# A nanobody against a DUF982 domain-containing protein

The target was a DUF982 domain-containing protein from the Rhizobium/Agrobacterium group, and the sequence used may represent just one domain of it. The binding site was a mostly helical surface with both hydrophobic and acidic side chains.

Target sequence: MSISWNIPVELQFPSSGRVSVSGPQEALDYLLAIWPTEDGELYMKCKAACMEALEGVTPVEEARTIFQSAAAEVGIGLGPNQVRPS

Starting nanobody (VHH): QVQLQESGGGLVQPGGSLRLSCAASGRVSGVLVMSWFRQAPGKEREFVATAAFQTGKNFYADSVQGRFTVSRDNAKNTVYLQMNSLKPEDTAVYYCAIVIRVRPSGVPQYWGQGTQVTVSS

The predicted pose of the binder on its target:
Amino acid sequence: MSISWNIPVELQFPSSGRVSVSGPQEALDYLLAIWPTEDGELYMKCKAACMEALEGVTPVEEARTIFQSAAAEVGIGLGPNQVRPS
Amino acid sequence: QVQLQESGGGLVQPGGSLRLSCAASGRVSGVLVMSWFRQAPGKEREFVATAAFQTGKNFYADSVQGRFTVSRDNAKNTVYLQMNSLKPEDTAVYYCAIVIRVRPSGVPQYWGQGTQVTVSS
């Protein structure tokens, strides 16, 4: 059974285009494959958080929040279609 | 501890093909991804392709999409990079990398020593 987030995270990669990430396993795939950096603090926290969510140690929605922050850190969170502040 | 050995590099004419292999040995457990990178002289290392083991997804750099195919043989802990329609700009040292899972949250990465691919007339 796949672990997923209530709302997927939308990313815009320069090379791969727009993707929708549904949960922590898919997030790990992107972090490990095509992430723009390999040594950011949020990048490291996000890898750990996604692993912990898959183990059931951390709430899955907490990993989602950290993943959004990691994406913002490297400038790939939401493309031209930005989510506006509430 | 994981060791990687690349093979299959060489000299090929433009338009030709090569197939690279990367065999993983040692404590190969919990594989998350196996990847190919390349570095041409005077340039930074760049991503080429990744096989994600948990989801089955494959990822490609835009510059190789449609020409290169990554595949895997789980029984042999081996990944392959089939490189078709090679161009001079594909000339580089190609490196294999693996990321494994180490509990509780470790994701150590290991690298091979690289194999040279030269595309020239």
């Amino acid at each position: 059974m796949s672990i997923s987030w209530n709302i997927p995270v939308e990313l815009q990669f320069p090379s791969s285009g727009r993707v929708s990430v549904s949960g922590p396993q898919e997030a790990l795939d992107y972090l490990l494959a095509i992430w723009p950096t390999e040594d950011g603090e949020l990048y490291m926290k996000c890898k750990a958080a996604c692993m912990e969510a898959l183990e059931g140690v951390t709430p899955v929605e907490e990993a989602r929040t950290i993943f959004q922050s990691a994406a913002a850190e490297v400038g790939i969170g939401l493309g031209p279609n930005q989510v506006r502040p509430s | 501890q994981v060791q990687l050995q690349e093979s299959g590099g060489g000299l090929v004419q433009p338009g030709g093909s090569l197939r690279l292999s990367c065999a993983a040995s040692g404590r190969v457990s919990g594989v998350l991804v196996m990847s190919w990178f390349r570095q041409a002289p005077g340039k930074e290392r760049e991503f080429v392709a990744t096989a994600a083991f948990q989801t089955g997804k494959n990822f490609y750099a835009d510059s190789v999409q449609g020409r290169f195919t990554v595949s895997r043989d789980n029984a042999k802990n081996t990944v392959y990079l089939q490189m078709n329609s090679l161009k001079p700009e594909d000339t580089a040292v190609y490196y294999c990398a693996i990321v494994i899972r180490v509990r509780p949250s470790g994701v150590p990465q290991y690298w091979g020593q690289g194999t040279q691919v030269t595309v020239s007339s």

Numbering runs sequentially along each chain and follows no antibody scheme. All structures and binding outcomes here were predicted by computation, and none was measured.

In the starting model, CDR2 and the nearby framework lay along the target's helical stretch from Q25 to I34. The target's L32 met the nanobody's own L32 and V33 in CDR1, as well as V99 in CDR3. Further along, CDR3 reached a second helical stretch at target K47, A48, M51 and E55. Each round made one substitution in the current lead, initially the starting nanobody, and was compared with that lead.

## CDR3 beside the target's E55

Round 1 made R101M in CDR3, and predicted affinity was essentially unchanged. The arginine had rested against target M51 and E55 and formed a salt bridge with the glutamate. Methionine, flexible but uncharged, kept only the M51 contact. The salt bridge therefore seemed dispensable, perhaps because the nanobody's R103 also paired with E55 in the starting model. The lead kept its arginine.

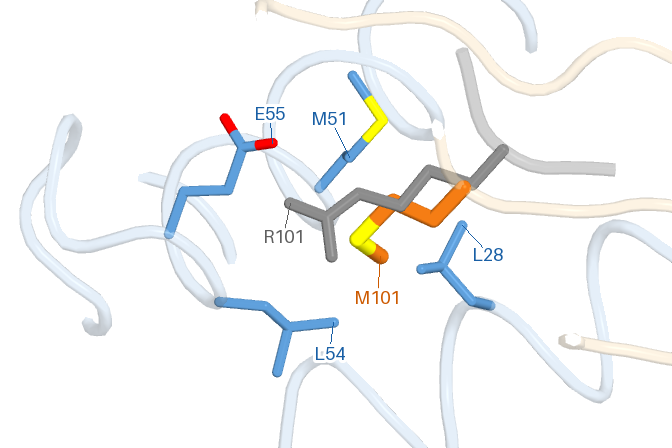
R101M near target L28, M51, L54 and E55, with the old side chain in gray, the new one in orange and target residues in blue. Only one of the repeated predictions is pictured each time, with dashes for its possible hydrogen bonds; only those that persist from model to model count as bonds in the text.

## CDR2 along the Q25–I34 stretch

In round 2, F59Y in CDR2 lowered predicted affinity. The phenylalanine had spread across target D29, Y30, A33 and I34, but the tyrosine variant could not be placed reliably on the target. Tyrosine adds only a hydroxyl, so one possibility is that this patch had no room or partner for a polar group. The substitution was dropped.

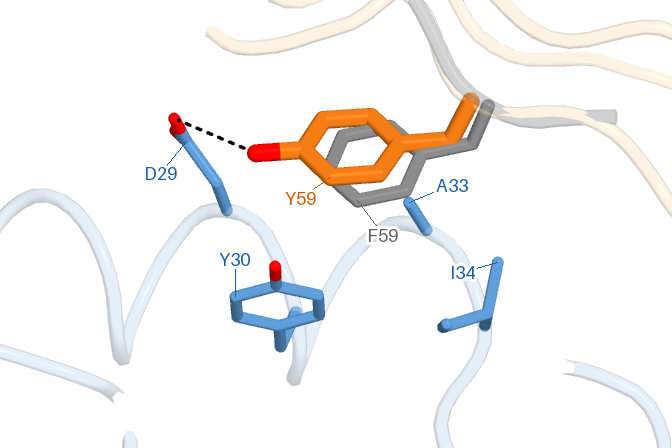
F59Y with target D29, Y30, A33 and I34.

Round 3 tried Q54S, also in CDR2, and it was expected to hurt binding. Glutamine and serine both touched target Q25, so the contacts did not explain the difference. The shorter side chain may simply have covered less of that surface. Glutamine stayed.

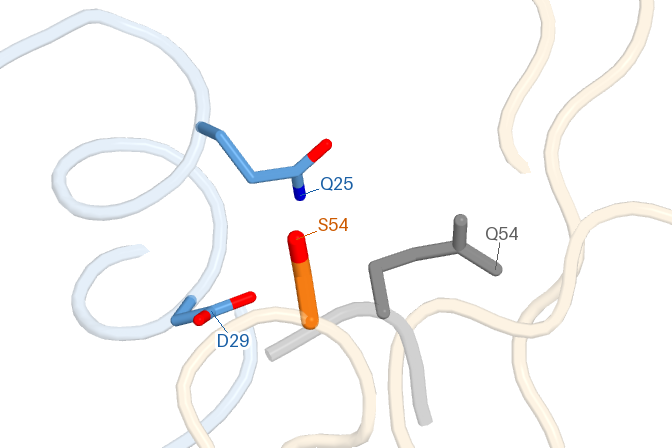
Q54S beside target Q25 and D29.

With F59I in round 4, predicted affinity held about level. Isoleucine kept the contacts with target D29, Y30 and I34 but gave up A33, which the nanobody's framework residue F47 picked up. Framework D62 also came against the target's loop residue S15 and made a backbone-to-backbone hydrogen bond with it. An aromatic ring was apparently not essential if the side chain stayed hydrophobic, although these neighbouring adjustments may have compensated. The lead retained F59.

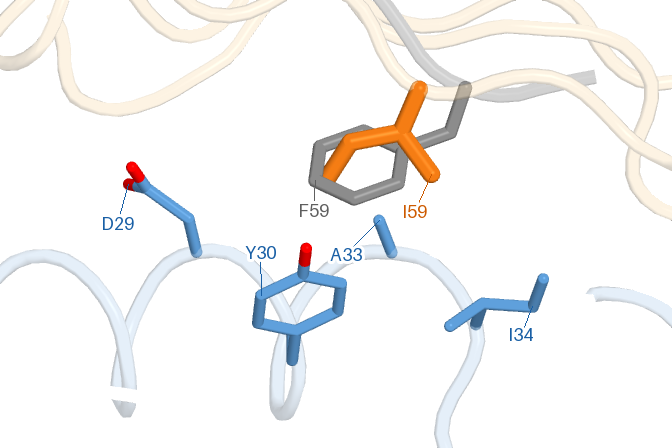
F59I against target D29, Y30, A33 and I34.

Round 5 introduced Q54Y, and predicted affinity was lower. Where glutamine had lain against target Q25, the tyrosine variant gave no dependable binding geometry to inspect. Both a smaller and a bulkier side chain had now fared worse, suggesting that glutamine's length and flexibility suited this spot. It was kept.

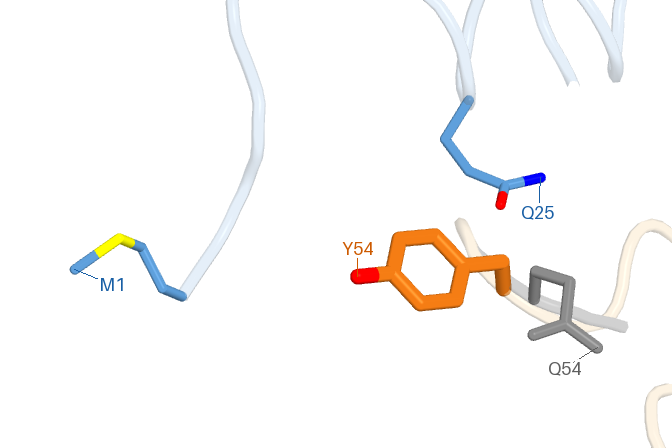
Q54Y near target M1 and Q25.

## CDR3 over the K47–E55 stretch

P104A, the CDR3 substitution of round 6, made little difference to predicted affinity. The proline had only grazed target E55, and alanine made no consistent contact at all. Proline restricts the backbone, but this loop seemed to tolerate losing that restraint at the edge of the interface. The starting nanobody remained the lead.

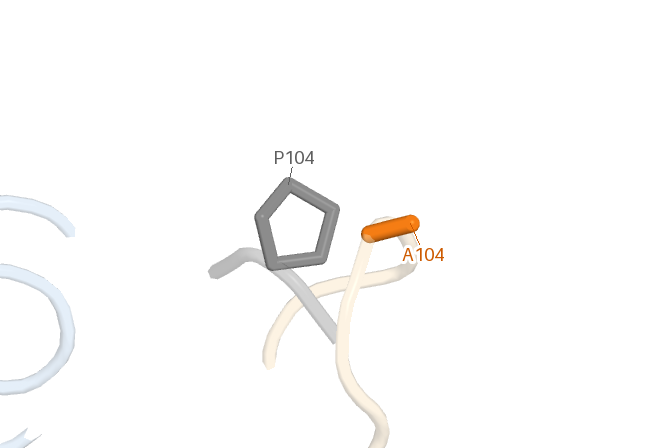
P104A, with no target residue close enough to be drawn.

Round 7 made V107F in CDR3, and predicted affinity was higher. Valine had touched target K47 and M51; phenylalanine kept both and extended to A48. Elsewhere, the nanobody's L32 gained contact with target M51, and its D62 with target S15. A methionine, an alanine and the aliphatic stem of a lysine offer a good bed for an aromatic ring, and the larger side chain probably covered it more completely. This variant became the current lead.

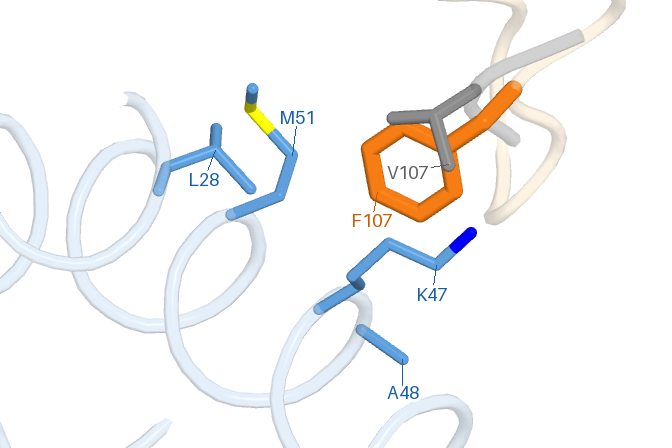
V107F among target L28, K47, A48 and M51.

## CDR2 around the target's E26 and Y30

In round 8, K57R in CDR2 was expected neither to help nor to hurt. Lysine had leaned against target E26, whereas arginine formed a hydrogen bond to target Y30. The positive charge was conserved, and exchanging one contact for the other brought no evident gain. The substitution was not carried forward.

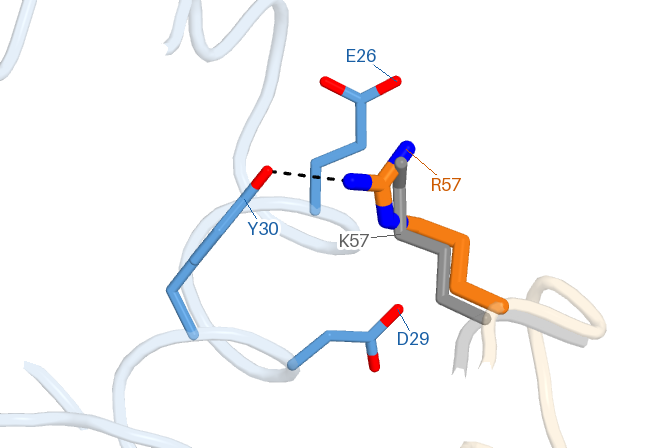
K57R near target E26, D29 and Y30.

Round 9 tested F59Y again, now alongside F107, and predicted affinity was again lower. This time there was a pose to examine. Tyrosine kept target D29, Y30 and A33 but lost the contact phenylalanine had made with I34, and the nanobody's V99 came away from target L32. Accommodating the hydroxyl may have shifted the nanobody enough to loosen hydrophobic packing in both places. F59 stayed.

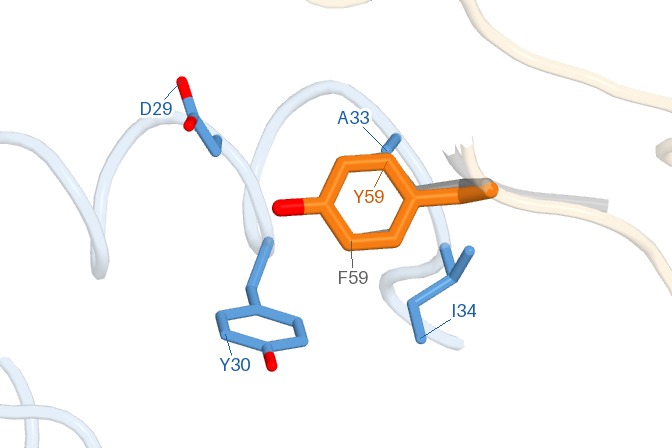
F59Y in the F107 background, with target D29, Y30, A33 and I34.

K57L followed in round 10 and was expected to help binding. In place of lysine's contact with target E26, leucine only brushed E26, D29 and Y30, while the nanobody's F107 gained a contact with target L28. Such light local contacts did not explain the gain well. Since lysine and arginine had performed alike, the position may have preferred a compact, uncharged side chain despite the acids nearby, perhaps letting the whole nanobody settle differently. L57 joined F107 in the current lead.

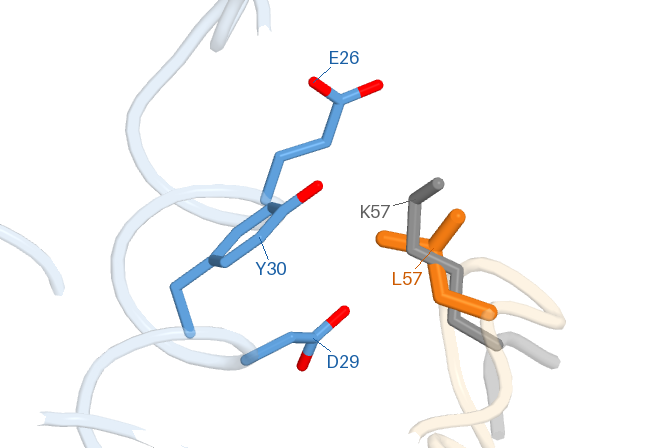
K57L beside target E26, D29 and Y30.

## CDR3 at the target's M51 and E55

Round 11 brought R101W, which raised predicted affinity. In the current lead, arginine had touched target M51 and formed a salt bridge to E55. Tryptophan lay against both residues and hydrogen-bonded to E55. Its indole combines a broad nonpolar face with an NH donor, a plausible match for a methionine next to a glutamate. Methionine at this position had reached only M51 and brought no gain in the earlier background, so the benefit probably involved more than removing the charge. W101 was carried forward with L57 and F107.

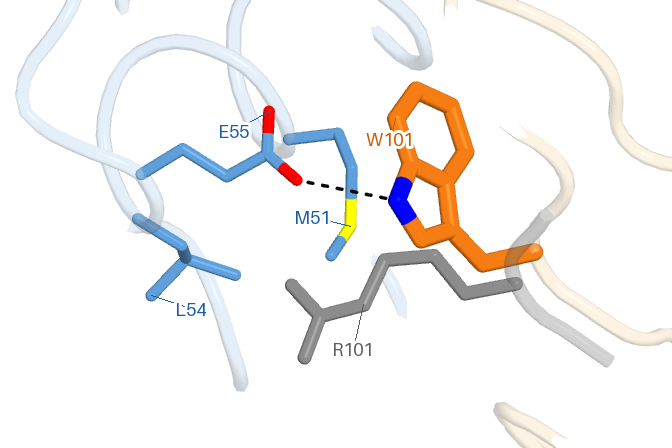
R101W with target M51, L54 and E55.

## CDR2 at the target's D29

For T55H in round 12, predicted affinity was much lower. This CDR2 threonine had nestled against target Q25 and E26 and hydrogen-bonded to D29, whereas histidine held no lasting contact with the target. The surrounding interface also rearranged. The nanobody's F53 met target Q25, and the backbones of F53 and Q54 made hydrogen bonds to D29. However, its F47 lost target I34, Q54 lost Q25, and F59 lost D29. The imidazole probably could not fit where the small hydroxyl-bearing side chain had sat, and the new bonds did not make up for the disruption. T55 was retained.

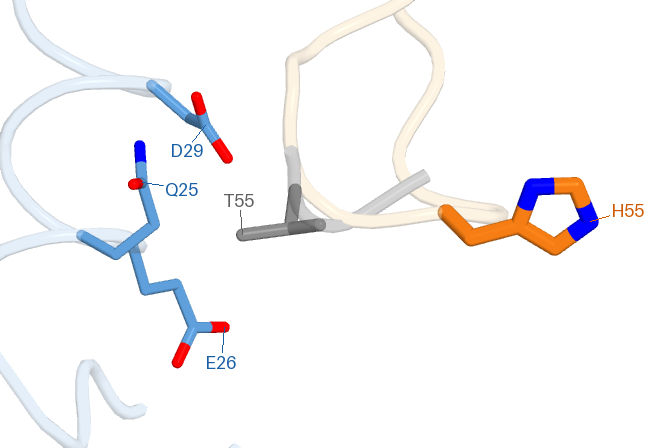
T55H near target Q25, E26 and D29.

Round 13 made A52I in CDR2, a substitution expected to hurt binding severely. Alanine had sat directly against target D29, and the isoleucine variant yielded no trustworthy pose. A likely explanation is that there was room for little more than a methyl group, so a branched side chain would crowd the aspartate. The lead kept A52.

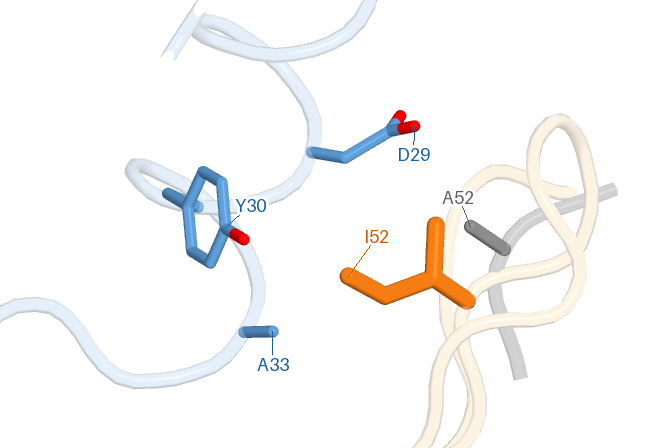
A52I with target D29, Y30 and A33.

## CDR3 against the target's L32

V99Y, in round 14, gave lower predicted affinity. Valine and tyrosine both contacted target L32, so the contacts alone did not account for the loss. A large ring with a polar tip may have fitted poorly around a leucine that CDR1 also approached. The substitution was set aside.

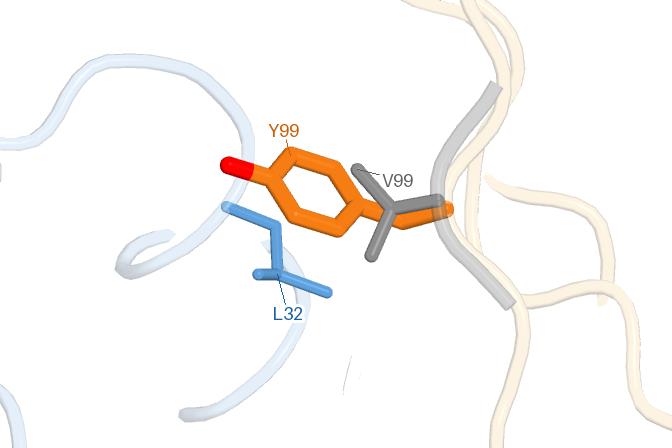
V99Y next to target L32.

In round 15, V99I left predicted affinity about where it was. Isoleucine preserved valine's contact with target L32, and its extra carbon reached no new partner. Together with the tyrosine result, this suggested that a modest aliphatic side chain was sufficient here. V99 remained in the lead.

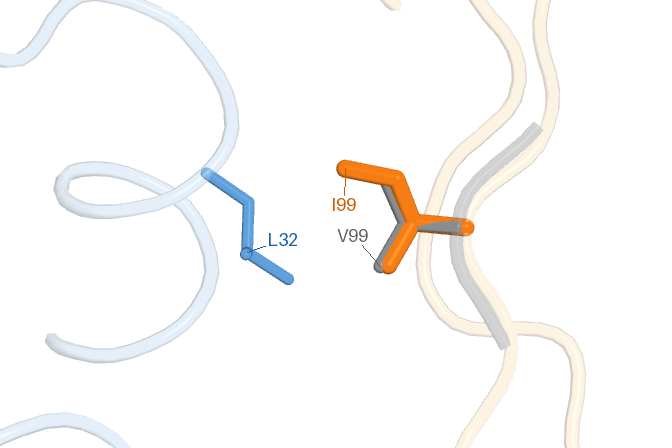
V99I next to target L32.

## CDR2 over the target's A33 and I34

Round 16 tried F59N, and predicted affinity was far lower. Phenylalanine had covered target D29, Y30, A33 and I34, while the asparagine variant had no reliable placement. A short polar amide would be a poor replacement for that nonpolar surface. This reading fitted the other variants too, since isoleucine had been tolerated and tyrosine had not. F59 was kept.

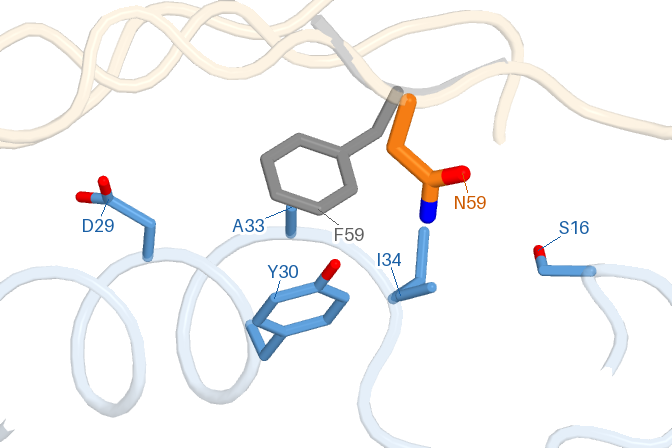
F59N laid onto the earlier design's pose, with target S16, D29, Y30, A33 and I34.

## What this target wants from a binder

The best design overall was the lead from round 11, carrying K57L, R101W and V107F. Its predicted affinity was far higher than that of the starting nanobody, and its interface was modelled with confidence.

Final nanobody: QVQLQESGGGLVQPGGSLRLSCAASGRVSGVLVMSWFRQAPGKEREFVATAAFQTGLNFYADSVQGRFTVSRDNAKNTVYLQMNSLKPEDTAVYYCAIVIWVRPSGFPQYWGQGTQVTVSS

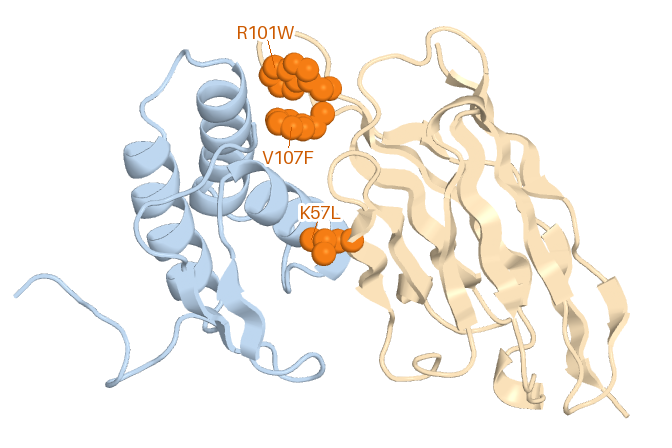
The whole final complex, with the target in pale blue, the nanobody in pale orange and the side chains that differ from the start as orange spheres.

In CDR3, the predictions favored large aromatic side chains around the target's M51. The nanobody's F107 covered target L28, K47, A48 and M51, while W101 combined packing against M51 with a hydrogen bond to E55, which also kept its salt bridge to R103. Around the target's L32, the preference was for modest aliphatic residues: valine or isoleucine at nanobody position 99, alongside the unchanged L32 and V33 of CDR1.

In CDR2, the predictions favored a close fit, with small A52 and hydrogen-bonding T55 at the target's D29, and Q54 beside its Q25. Position 59 needed a nonpolar side chain over target Y30, A33 and I34, with phenylalanine and isoleucine about equal. At position 57, leucine was preferred to a positive charge.

The substitutions to avoid, by the same predictions, were above all added bulk at nanobody positions 52 or 55 and a small polar residue at 59. Tyrosine at 54, 59 or 99 and serine at 54 were also expected to hurt. On this target, larger side chains were expected to help near M51, while the residues fitted around D29 were best left small.